# Mutating a minibinder against a Rickettsia ABC transporter ATPase

The target was the ATPase component of an ABC transporter from Rickettsia, possibly a single domain of it.

Target sequence: MLTDSAQFVQNQYAKQLKANKEISKKMLFLDSTKNTIITILDISDKFIKSLYYIDKVKNGEITLEQALLLILGLKL

Starting binder: SEPELVAELQAIIAETRRRYKKALNEADSPKDALTQIVEAFISELEKVIPTLEKLAEGMEDPEALYRAIAAYKDERALAKEALEFLKSQ

All structures and binding outcomes here were predicted by computer, and none was measured.

## V48M and Y72F

The first candidate changed binder V48 in helix 2, which only grazed target I40, and Y72 in helix 3, which lay against target I40 and S44. The modelled complex bound more tightly than the starting one, and it became the baseline for later mutations. M48 now packed against I40, while F72 kept the tyrosine's contacts and added target Q16. Better nonpolar coverage of I40 was a plausible reason, though neither mutation was tested alone.

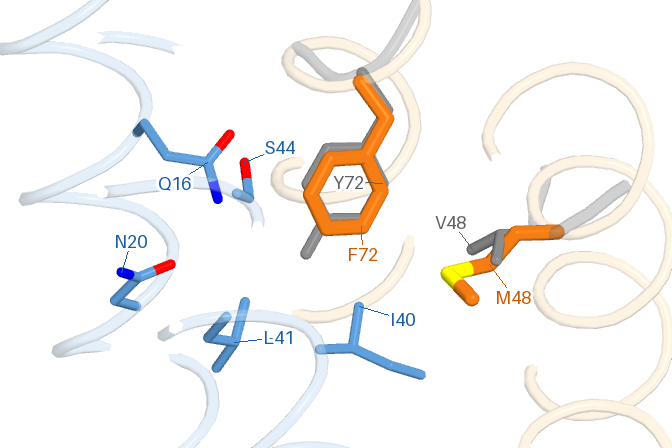
Y72F and V48M, with old side chains gray, new ones orange, and target Q16, N20, I40, L41 and S44 blue. Only one of the repeated predictions is pictured each time, with dashes for its possible hydrogen bonds; the text goes by what most predictions agree on, which may be fewer bonds.

## D74S

Binder D74, in helix 3, formed a salt bridge with target K15. The D74S change seemed to do nothing to predicted binding and was not kept. The serine lost the bridge and merely brushed target Q16, suggesting that the ion pair contributed little, as is common where water competes for the charges.

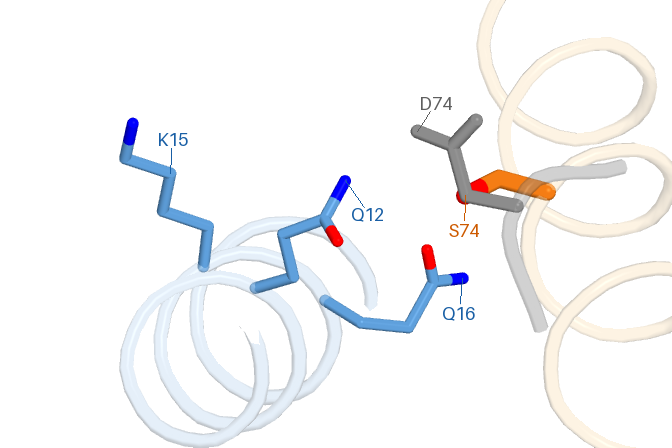
D74S beside target Q12, K15 and Q16.

## V6S

In helix 1, binder V6 rested on target T33 and T36. The V6S variant kept its predicted affinity, so the baseline stood. S6 hydrogen-bonded to T36, and binder Q10 now packed against that threonine too, perhaps making up for the valine.

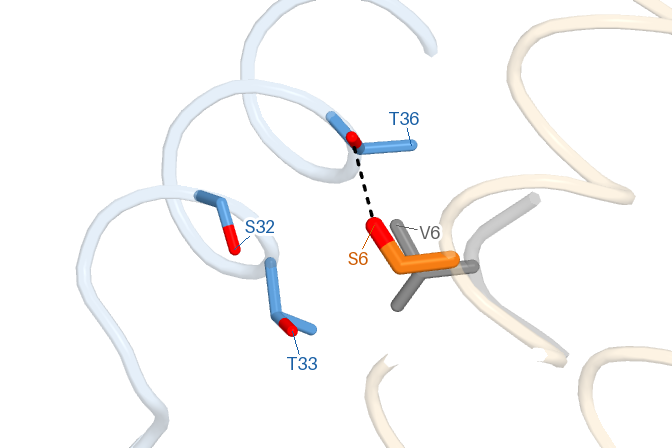
V6S with target S32, T33 and T36.

## L34F

Binder L34, in helix 2, sat against target L64 and L68. Adding L34F was expected to make binding far weaker, and the leucine stayed. The ring kept L64 but traded L68 for target I54, A67 and I71, while binder F41, A79 and L86 each lost a contact. Its bulk probably disturbed the surrounding fit.

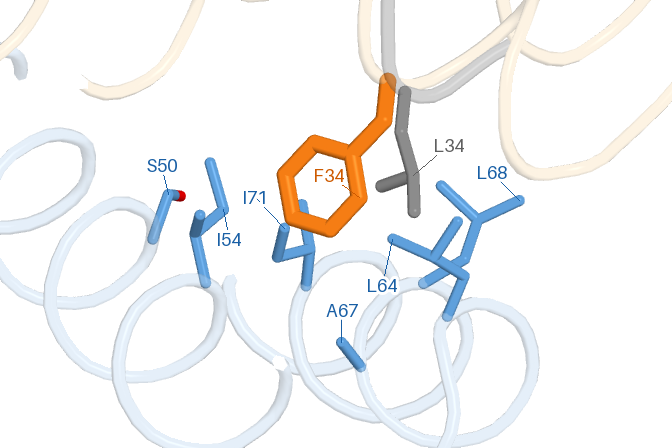
L34F among target S50, I54, L64, A67, L68 and I71.

## M59E and A79I

The binder's loop residue M59 had no stable contact in the baseline, whereas A79 in helix 3 met target F47 and L51. This candidate's affinity was estimated to be far below the baseline's, and it was dropped. It could not be placed reliably on the target, leaving no contacts to interpret. Crowding by the branched isoleucine was plausible, but the new charge could also have mattered.

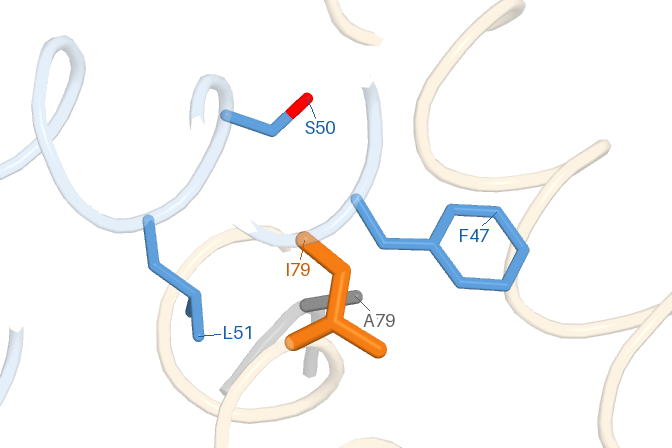
A79I with target F47, S50 and L51.

## A79L

Here binder A79, nestled against target F47 and L51, was mutated alone. The predicted complex was far less tight than the baseline, so alanine remained. Leucine reached the same residues, but contacts shifted elsewhere: binder I13 lost target T39, and binder L86 lost target I54. A larger side chain here apparently left the helices unable to seat as before.

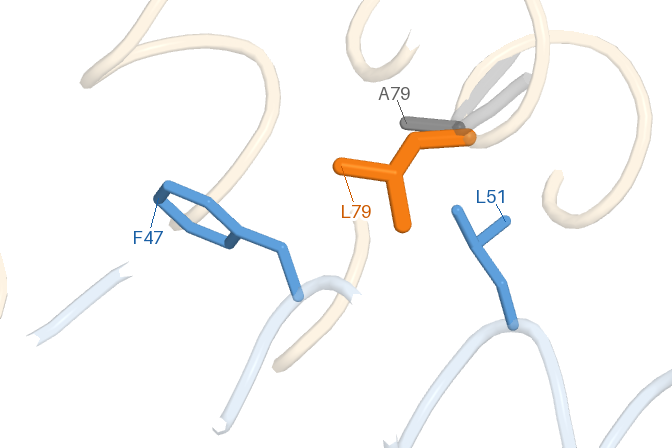
A79L beside target F47 and L51.

## P30K

Binder P30, early in helix 2, leaned on target L64 and E65. The P30K change appeared to hurt predicted binding badly and was discarded. Lysine touched target E65 and L68 but left L64, and it formed no salt bridge with the glutamate. A flexible, charged chain was probably a poor substitute for the compact ring.

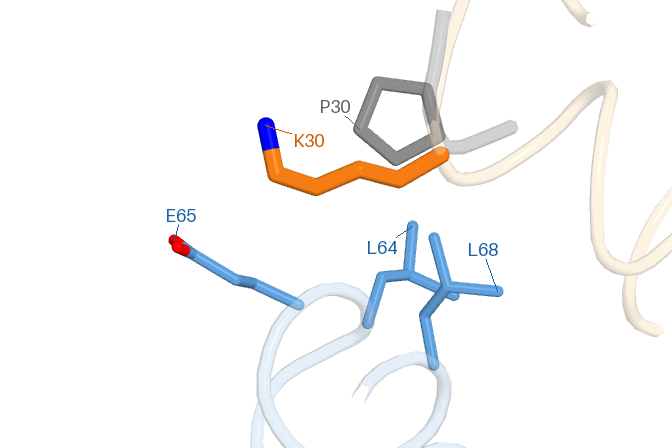
P30K with target L64, E65 and L68.

## P30G

The next candidate replaced the same proline with glycine, removing the ring that met target L64 and E65. This variant lost a great deal of predicted affinity, and P30 was retained. Glycine only skimmed target E65 and L68. Together, the two substitutions suggested that proline supplied both packing against L64 and a rigid start to the helix.

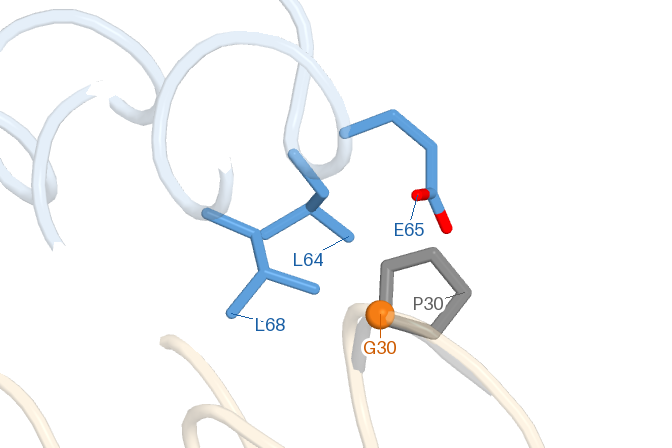
P30G with target L64, E65 and L68.

## M59F and L86M

Binder M59 lacked a steady partner, while L86, late in helix 3, contacted target I54. Adding M59F and L86M was predicted to weaken binding, and neither was carried forward. F59 reached target T33 and I37, and M86 moved from I54 to target L64. Leaving I54 may have cost more than the new contacts returned, although the two effects could not be separated.

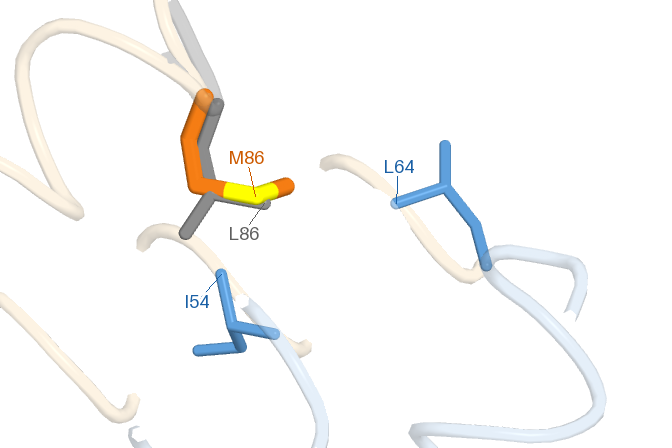
L86M near target I54 and L64.

## V38E and E75R

Binder V38, in helix 2, lightly touched target F47 and I54. Binder E75, in helix 3, hydrogen-bonded to target S44 and lay against F47 and I48. The candidate's estimated affinity was close to that of the baseline, which stayed in place. E38 hydrogen-bonded to target S50 and packed against I54, while R75 kept I48 and bonded to target Q16 instead of S44. The new polar contacts may have offset what was lost.

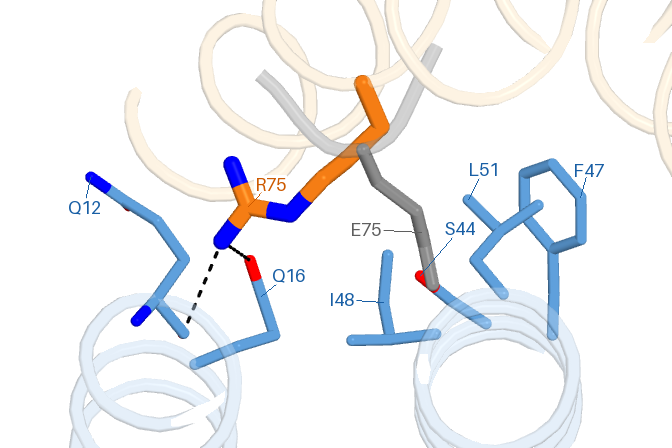
E75R among target Q12, Q16, S44, F47, I48 and L51.

## E44F and F72L

Binder E44, in helix 2, scarcely reached target I43, and binder F72 covered target Q16, I40 and S44. The modelled complex was about as tight as the baseline, so the pair was set aside. F44 settled onto target I40 and I43, whereas L72 only grazed S44. Packing gained by one helix possibly balanced packing lost by the other.

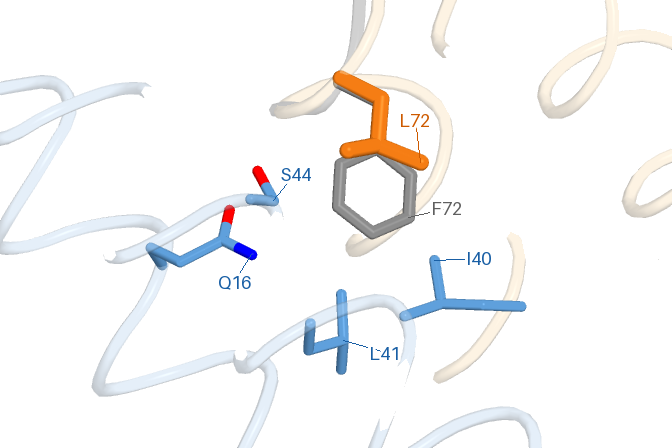
F72L with target Q16, I40, L41 and S44.

## E2I

At the start of helix 1, binder E2 touched target F29 and L30 and hydrogen-bonded to T33. The E2I change seemed to make no difference to computed binding and was not adopted. Isoleucine retained only a faint contact with T33, implying that this edge of the interface bore little load.

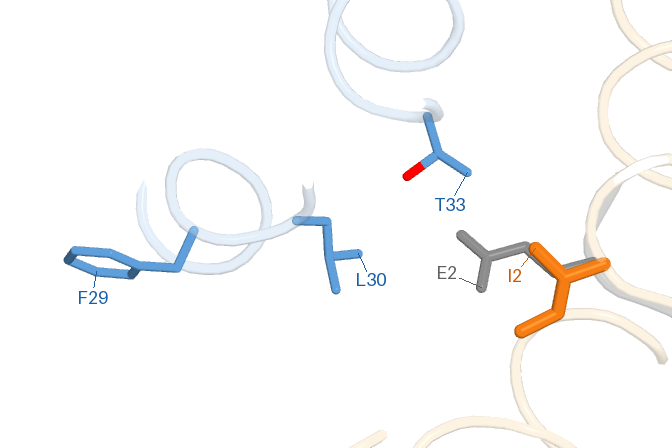
E2I near target F29, L30 and T33.

## L9Q and E75P

Binder L9, in helix 1, rested on target T36 and I40, while binder E75 engaged target S44, F47 and I48. The variant lost predicted affinity and was rejected. Q9 hardly reached the leucine's partners, and P75 kept only I48. A polar amide suits I40 poorly, and proline can distort a helix from within, so either mutation could have been responsible.

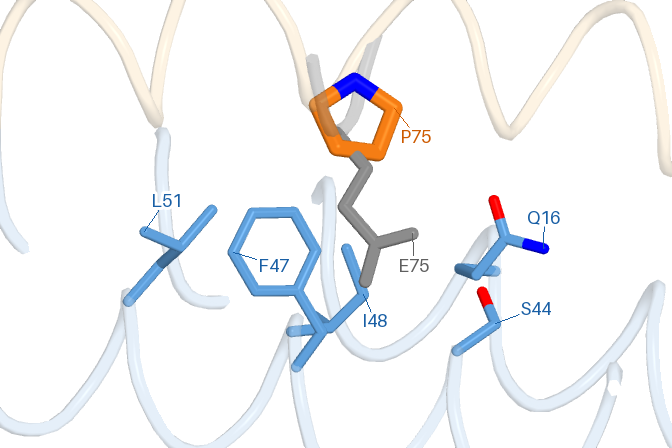
E75P among target Q16, S44, F47, I48 and L51.

## F72Q and F85E

Two rings in binder helix 3 were replaced: F72, on target Q16, I40 and S44, and F85, on target I54, V57 and K58. Affinity was estimated to be far lower than the baseline's, and both phenylalanines stayed. No dependable binding arrangement emerged. Putting polar groups against two partly hydrophobic patches was the likely cause, with each mutation's share unknown.

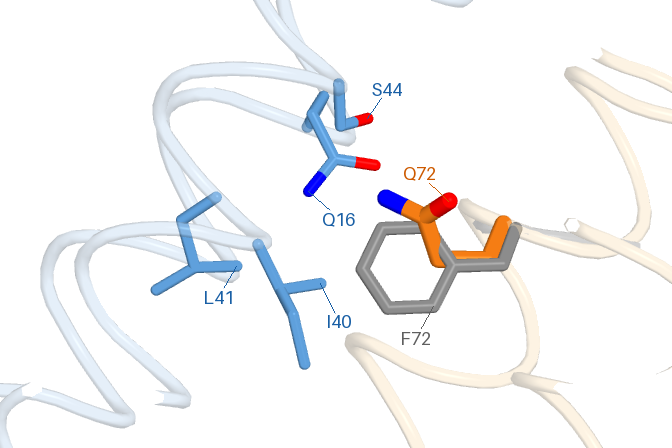
F72Q, with the variant superimposed on the earlier design's pose, beside target Q16, I40, L41 and S44.

## Q10R and A64G

Binder Q10, in helix 1, hydrogen-bonded to target T36, and binder A64, in helix 3, touched target I23. With both mutations, the modelled complex bound about as tightly as the baseline, which was retained. Arginine preserved the hydrogen bond, while glycine made no lasting contact, so the I23 contact appeared dispensable.

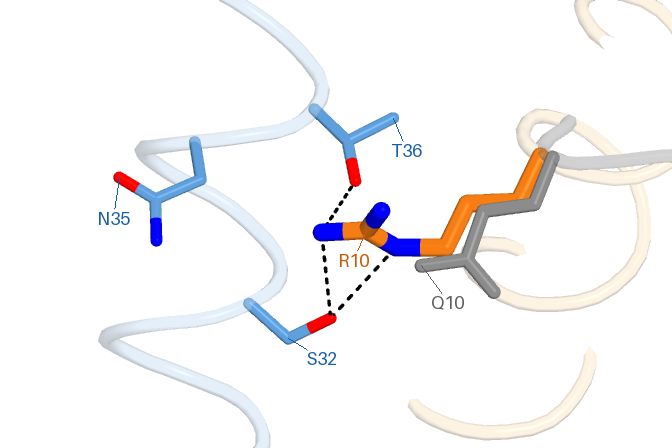
Q10R beside target S32, N35 and T36.

## F41G

Binder F41, in helix 2, lay against target I43, F47 and L76. The F41G change seemed to help predicted binding, and this candidate became the baseline. Glycine only brushed F47, but binder I37 now reached target L76, and binder P30 added target L68. Removing the ring may have let helix 2 seat better, although the contacts did not fully explain why losing so much hydrophobic surface was favorable.

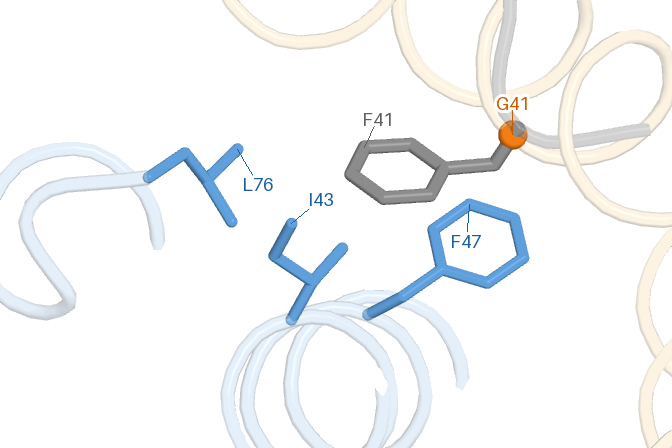
F41G with target I43, F47 and L76.

## The design with F41G, V48M and Y72F

The best design carried these three mutations and was predicted to bind far better than the start, with a confidently modelled interface.

Final binder: SEPELVAELQAIIAETRRRYKKALNEADSPKDALTQIVEAGISELEKMIPTLEKLAEGMEDPEALYRAIAAFKDERALAKEALEFLKSQ

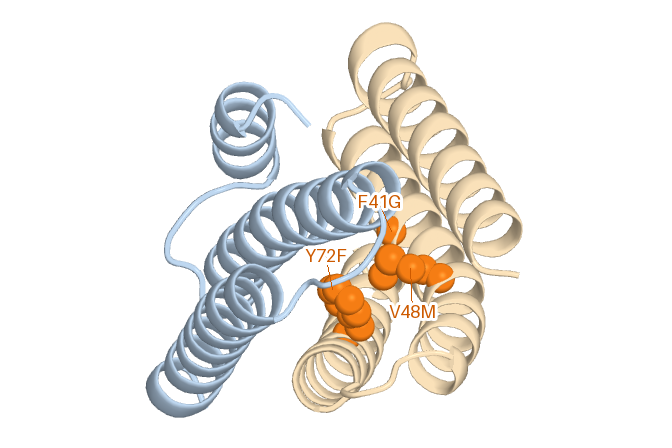
The final complex, with the target pale blue, the binder pale orange, and side chains that differ from the start as orange spheres.

The predictions favored a long hydrophobic face with carefully sized side chains. Single mutations argued most clearly for binder proline at 30 and leucine at 34, against target L64 and L68, and for alanine at 79 and glycine over phenylalanine at 41, near target F47. Paired mutations gave less direct support to nonpolar binder L9, M48 and F72 around target I40, and to binder F85 and L86 on target I54.

Binder positions 2, 6, 10, 64 and 74 tolerated the substitutions tried, even at the cost of a hydrogen bond or salt bridge. The predictions disfavored extra bulk at 34 or 79, replacement of P30, and combinations that put polar side chains at 9, 72 and 85 or a proline within helix 3.